The binder covers a mixed surface on a putative restriction endonuclease domain-containing protein from Kitasatospora, made up of a helix, neighbouring strands and loops near the N-terminus. The effects described here all come from evaluating computed structures, and none has been confirmed by experiment.

Target sequence: MWSKWMNAPARGWTGEEIGDTEFPFSWELVDGLVTPVPLHDWWHDRVRDSLNAAVRPQAVEPVSVIGPTTLVFDPCNWVRPDMVVYDASGLDVRTTVTLPLRSVLLTVEVVVPATRSTDRFRKPAQYAGGGVPSYWRVERGDDDVPVVHEFRLDPEQGVHLPVAVHEGSLRTELPFPVEIDLKRLVRR

Starting minibinder, 65 residues: MEFNLKFSNDDGLFTEEDLEELQREFQDFIREAKSGGMSEEDIRRIRRQYMITRDYVETVIRLQQ

A model of the two together, with the target as the first chain:
Amino acid sequence: MWSKWMNAPARGWTGEEIGDTEFPFSWELVDGLVTPVPLHDWWHDRVRDSLNAAVRPQAVEPVSVIGPTTLVFDPCNWVRPDMVVYDASGLDVRTTVTLPLRSVLLTVEVVVPATRSTDRFRKPAQYAGGGVPSYWRVERGDDDVPVVHEFRLDPEQGVHLPVAVHEGSLRTELPFPVEIDLKRLVRR
Amino acid sequence: MEFNLKFSNDDGLFTEEDLEELQREFQDFIREAKSGGMSEEDIRRIRRQYMITRDYVETVIRLQQ
């Protein structure tokens, strides 16, 4: 039955209409069009998981880390970042279905060739429009070591502006003091 | 073959070349979508997303000045 959702009506689908339908792939909702998330390779999945493992122990309650997970921007726009850092204050695992955007402190995308344009252009625009304070775009660098491009929201202009490019190691104070040896994220 | 289609600037700053690349990417996508039979409704959705994204990139370029 999932295949019926691939043919969008003129108004587009809402995530509520799709509900708990099981798809054979991860998906996003782009202006009401069900859009498969591209298959990821080993490097992408390794870096995503290693980055999560490196960041999570450094978070201080109530700040927490999860991903990949779905964020709902509006009924027709559901986005699935690779990693999210969020303020868990007032959230209850028994009742919270998706993280409210206001709780999100950072979204992270780990780039593969198929998603590079999206991660450079559409995703930061969406995250900025949702008020997300920080964004990391993680690129495959030399020797497969990830390079982290860090951005911060200018709330008056509604855009993410570059803060730093981290190579070899990442040290930043937002969303909290974080230090990561990037070379260790891809053990070879 | 060059696997990296990245243009000259990857320090997080947007350039006029990024706007040109975004436009070419959109035009190529629409051409392929039309030949593949994509509905007019779906083409309109993609065009709307392109317009929003283009406006965002133009804004960032101005602020980088």

At the start, the binder's Phe14, Leu22, Thr53 and Val57 gather around the target's Phe121. Its second helix runs from the target's Ala10 and Asp31, past Pro124 and Ala125, to Val159.

## E41Q and R44I

Relative to the starting design, the variant with E41Q and R44I is predicted to bind about the same. The binder's Gln41 rests on the target's Ala10, as the glutamate does, and adds a hydrogen bond to its backbone. Position 44 makes no lasting contact either way. Neither charge seems essential, and neither substitution is kept.

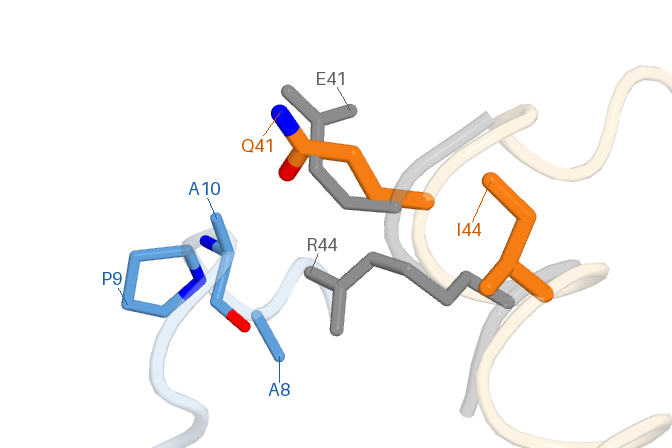
E41Q and R44I are shown with the target's Ala8, Pro9 and Ala10, with old side chains in gray, new ones in orange and target residues in blue. In every panel, a dashed line is a polar contact in that particular model; the text counts only contacts that most of the models share.

## D42Y and R45K

Following D42Y and R45K, the binder is expected to hold the target about as tightly as before. Tyr42 lies against the target's Leu33, which the aspartate only grazes. Lys45 keeps the arginine's hydrogen bonds to the target backbone at Ala10 and Asp31, though not Pro9, so lysine may do much the same job. The starting design stays.

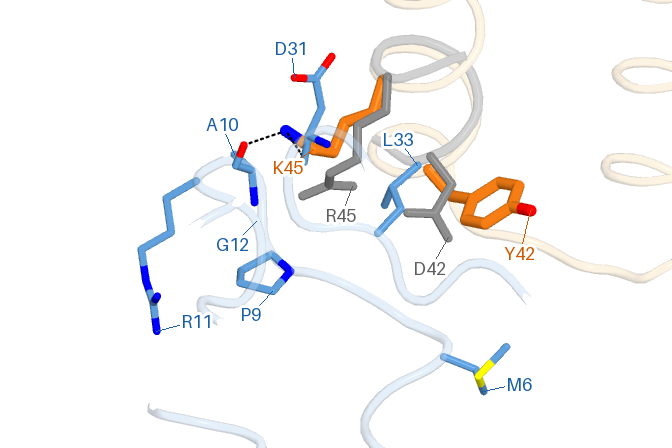
D42Y and R45K are shown near the target's Ala10, Asp31 and Leu33.

## F14Y and M38L

The variant with F14Y and M38L is predicted to bind better than the starting design. Tyr14 keeps the ring contacts with the target's Arg120 and Phe121, reaches Phe151, and hydrogen bonds to the Arg120 backbone. Position 38 has no steady partner before or after. The added hydroxyl is a plausible explanation, though it is not tested alone. Both substitutions carry forward.

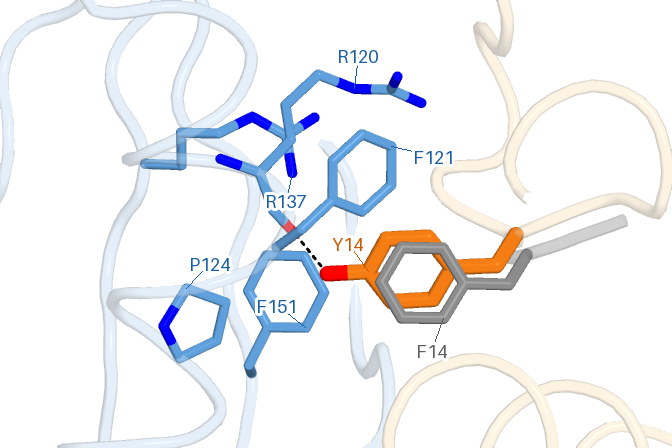
F14Y is shown with the target's Arg120, Phe121 and Phe151.

## Q49D

Relative to the best design so far, Q49D makes a poorer binder in the model. Gln49 hydrogen bonds to the target's Asp31, whereas Asp49 forms a salt bridge with Arg122. Farther along the helix, the binder loses contacts with the target's Val159, Leu161 and Pro162. Those losses, or a negative charge near Asp31, may outweigh the new ion pair. Gln49 stays.

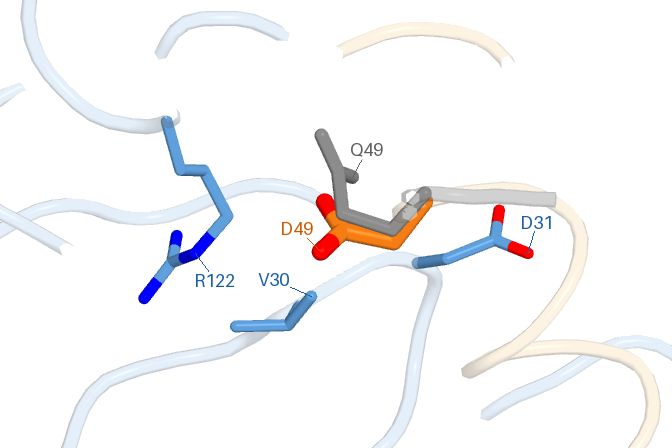
Q49D is shown with the target's Val30, Asp31 and Arg122.

## Y56H

With Y56H, predicted affinity increases. Like the tyrosine, His56 sits against the target's Pro124, Ala125 and Val159 and hydrogen bonds to the His160 backbone. It gives up Ala128 but now packs against His160, while the binder's Val60 reaches Leu161. The smaller ring may let the helix settle more comfortably. His56 is kept.

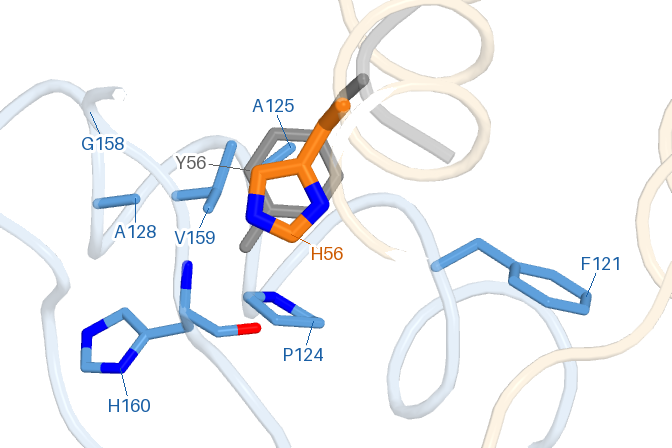
Y56H is shown with the target's Pro124, Ala125, Ala128, Val159 and His160.

## E2K and T53I

Relative to the best design so far, the variant with E2K and T53I is expected to bind far worse. Position 2 stays clear of the target. Thr53 lies on the target's Phe121 and Arg122, but the binder now docks differently, placing Ile53 against Trp2, Trp5, Phe25 and Pro36. A larger, nonpolar side chain may not suit the original site, though E2K could contribute. Both are dropped.

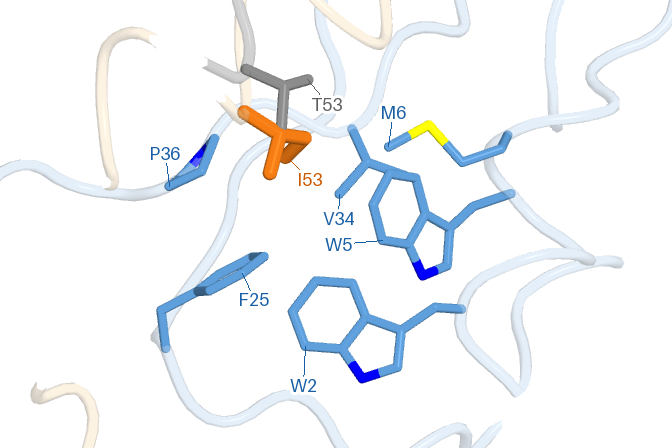
T53I is shown near the target's Trp2, Trp5, Phe25 and Pro36, with the old binder laid onto the new pose.

## Y14L and H56Y

Following Y14L and H56Y, the binder is predicted to hold the target much less tightly. Leu14 still touches the target's Phe121 but loses Phe151 and the hydrogen bond to the Arg120 backbone. Tyr56 restores a residue that already ranks below histidine, and the binder's Val60 lets go of Leu161 and Pro162. Both changes plausibly cost something, and neither is kept.

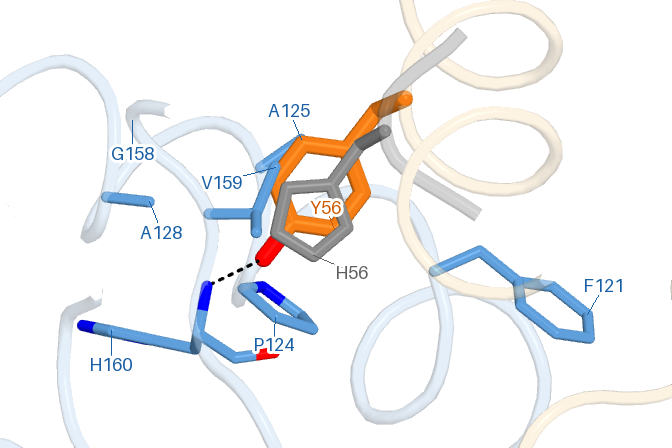
H56Y is shown with the target's Pro124, Ala125, Ala128, Val159 and His160.

## R48F and H56S

The variant with R48F and H56S is computed to bind far worse than the best design so far. Phe48 cannot form the arginine's salt bridge with the target's Asp31, and Ser56 loses the ring's contacts from Pro124 to His160. The binder shifts, perhaps because it loses support at separate points along one helix. Both are discarded.

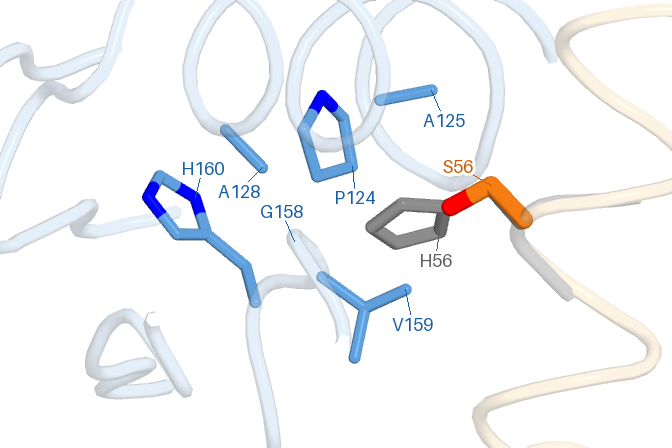
H56S is shown with the target's Pro124, Ala125, Val159 and His160.

## G12S

G12S makes the binder a poorer predicted partner for the target. Gly12 only brushes the surface, while Ser12 hydrogen bonds to the target's His149. However, the binder's Tyr14 loses Phe151, and its Glu21 loses salt bridges with Arg116 and Arg120. Glycine may allow a loop shape that serves its neighbours better, and it stays.

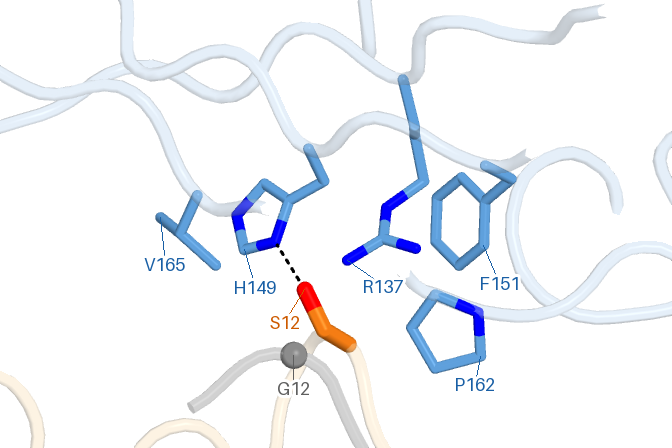
G12S is shown with the target's His149, Phe151 and Pro162.

## L63V

With L63V, computed affinity stays about where it is. Valine touches the target's Gln157 and Leu161 just as leucine does, suggesting that this edge of the interface accepts a shorter nonpolar side chain. Leu63 is retained.

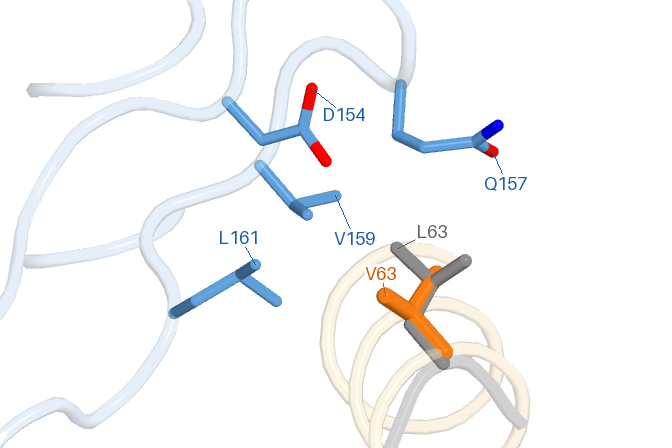
L63V is shown with the target's Gln157 and Leu161.

## E25N

Relative to the best design so far, E25N leaves predicted binding much the same. Glu25 hydrogen bonds to the target's Ser117, which the shorter asparagine scarcely reaches. The binder's Glu21 also loses its salt bridge with Arg120, and Gln49 its hydrogen bond to Asp31. These polar links appear dispensable here. Glu25 stays.

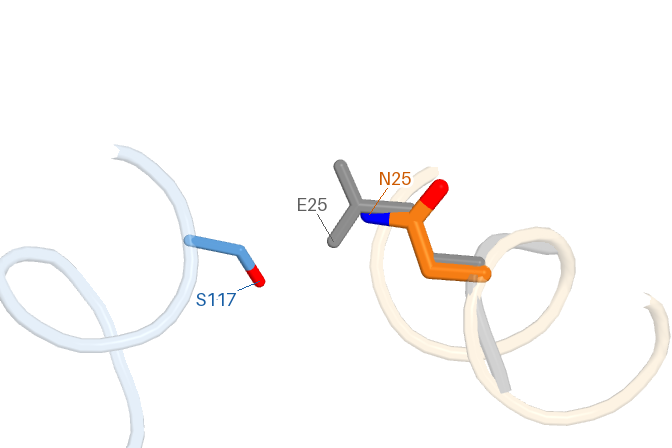
E25N is shown with the target's Ser117.

## G36E and D42T

Following G36E and D42T, the binder is expected to hold the target more tightly. Glu36 rests on the target's Trp2, where glycine has no partner. Unlike the loosely placed aspartate, Thr42 hydrogen bonds to Asn7 and the Ala8 backbone and packs against Leu33. The binder's Leu38 and Ser39 also engage Asn7. This wider grip on the target's N-terminal segment probably explains the gain, and the pair carries forward with the credit shared.

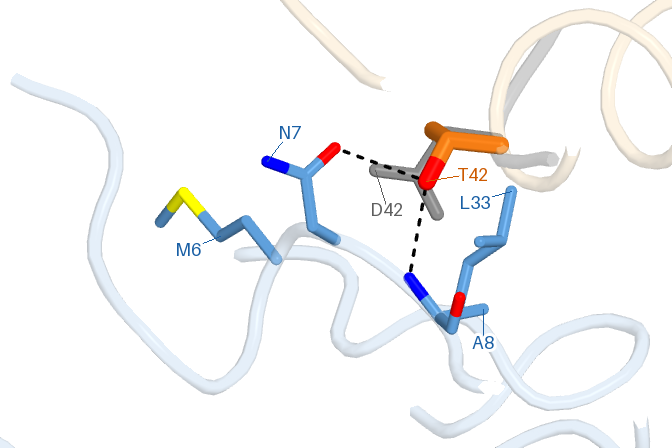
D42T is shown with the target's Asn7, Ala8 and Leu33.

## E21K and Q49A

The variant with E21K and Q49A is judged in the model to bind far worse. Lys21 puts a positive charge in place of the glutamate that pairs with the target's Arg120, and Ala49 loses Val30 and Arg122. The binder shifts, giving up contacts with Phe151 and Asn7. Charge repulsion, lost packing or both could be responsible. Neither substitution is kept.

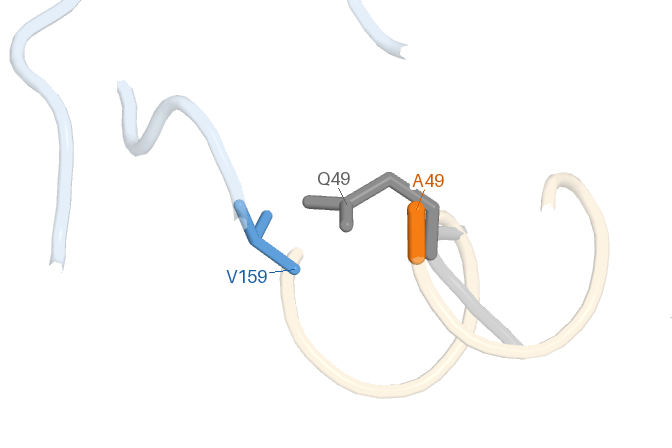
Q49A is shown with the target's Val159, with the old binder laid onto the new pose.

## L38M and R45I

Together, L38M and R45I make a poorer binder in the prediction. Isoleucine cannot reproduce Arg45's salt bridge with the target's Asp31 or its hydrogen bonds to the Ala10, Arg11 and Asp31 backbone. The binder docks differently, with Met38 away from Trp2 and Asn7. Since earlier designs hold the original site with Met38, the lost arginine is the likelier cause. Both are dropped.

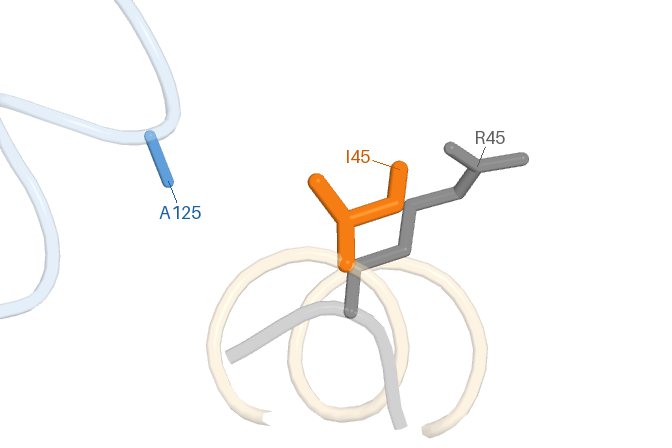
R45I is shown with the target's Ala125, with the old binder laid onto the new pose.

## E41R

With E41R, predicted affinity falls sharply. Glu41 rests on the target's Ala10, whereas Arg41 finds no steady partner and the binder adopts another pose. Glutamine is tolerated here in an earlier variant, so arginine's bulk or positive charge may be the problem. The modest contact lost does not explain so large an effect. Glu41 stays.

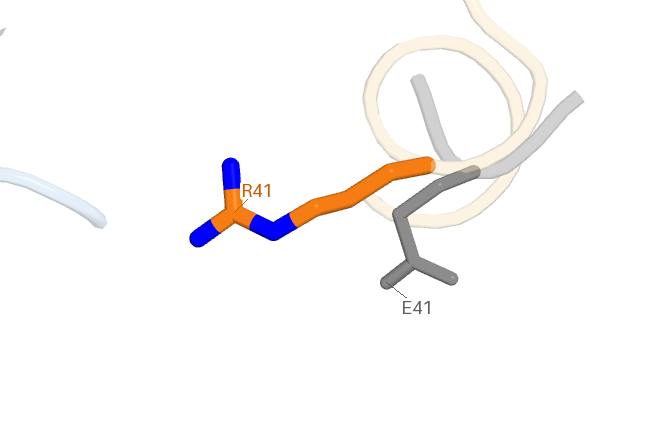
E41R is shown with the old binder laid onto the new pose and no target residue close enough to draw.

## L22R and Q49M

Relative to the best design so far, the variant with L22R and Q49M is predicted to bind worse. Arg22 still touches the target's Phe121, and Met49 still touches Val30 and Arg122. Elsewhere, the binder loses contacts with Asn7 and the salt bridge from its Glu21 to Arg120. A positive charge may sit poorly beside Phe121 and Arg120, but the two effects cannot be separated. Neither is kept.

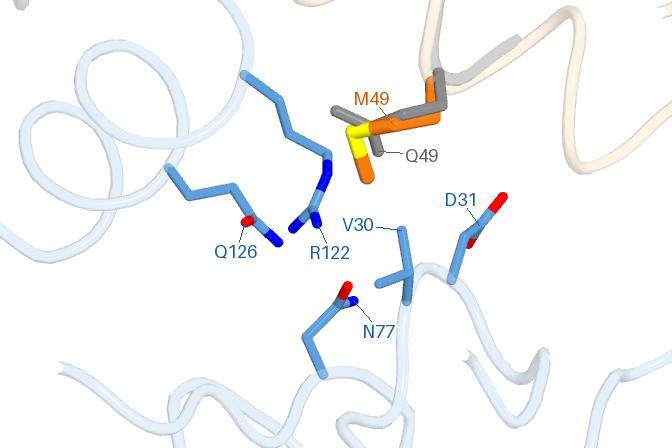
Q49M is shown with the target's Val30, Asp31 and Arg122.

## H56W and R62Q

Following H56W and R62Q, the binder is predicted to hold the target less tightly. Trp56 keeps the histidine's partners, including the hydrogen bond to the target's His160 backbone, while position 62 gives up only a glancing contact with Gln157. The binder's Val60 loses Val159 and its Leu13 loses Pro162, so the bulkier ring may be nudging the binder outward. Both are discarded.

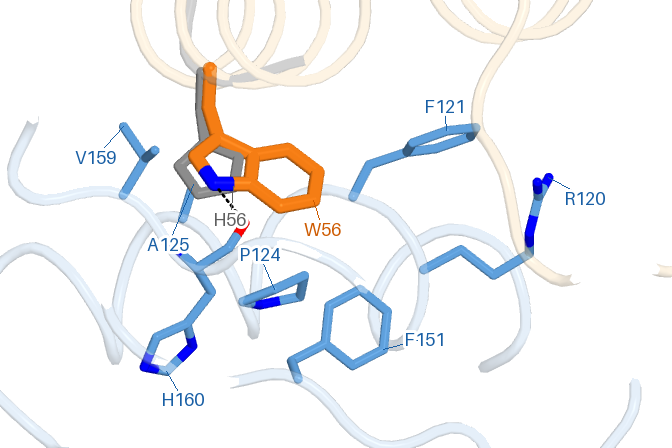
H56W is shown with the target's Pro124, Ala125, Val159 and His160.

## S8F and R62K

The variant with S8F and R62K is computed to bind about as well as the best design so far. Neither Ser8 nor Phe8 engages the target, and Lys62 gives up only the arginine's faint contact with Gln157. Both positions seem peripheral, and neither substitution is adopted.

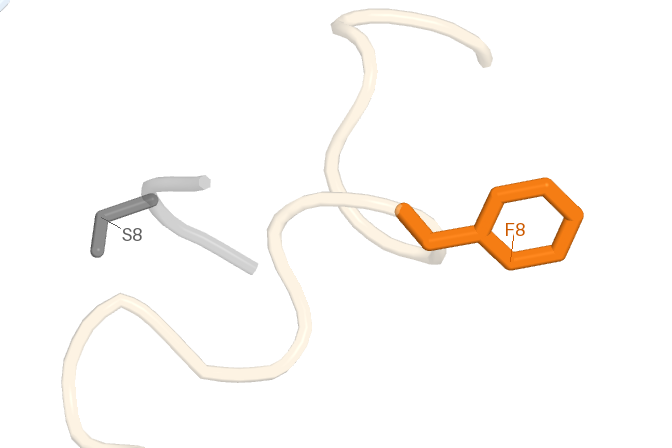
S8F is shown with the old binder laid onto the new pose and no target residue close enough to draw.

## What the target asks of a binder

The best design overall carries F14Y, G36E, M38L, D42T and Y56H. It is predicted to bind far better than the start, with a confidently modelled interface.

Final sequence: MEFNLKFSNDDGLYTEEDLEELQREFQDFIREAKSEGLSEETIRRIRRQYMITRDHVETVIRLQQ

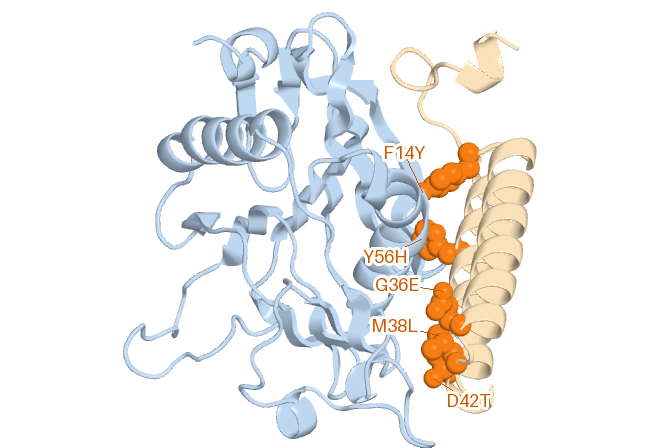
The final complex is shown with the target in pale blue, the binder in pale orange and side chains that differ from the start as orange spheres.

The predictions favor surrounding the target's Phe121 with uncharged side chains such as Leu22, Thr53 and Val57. At binder position 14 they favor tyrosine, which both packs and hydrogen bonds to the target backbone. At position 56 they favor a compact, hydrogen-bonding ring: histidine outperforms tyrosine, and the variants containing tryptophan or serine fare worse. Nonpolar residues at 60 and 63 cover the target's strand around Leu161.

Across the interface, the favored design offers positive side chains at 45 and 48 to the target's Asp31 and keeps glutamine at 49. It holds the target's N-terminal segment through Glu36, Leu38, Ser39 and a small, polar Thr42.

The predictions argue against serine in place of the binder's Gly12, aspartate at 49 and arginine at 41. Less certainly, because the substitutions come in pairs, they disfavor positive charge at 21 or 22 and nonpolar replacements at 45, 48, 49 or 53. A new hydrogen bond or salt bridge is not enough to improve predicted binding, especially when it comes at the cost of packing elsewhere.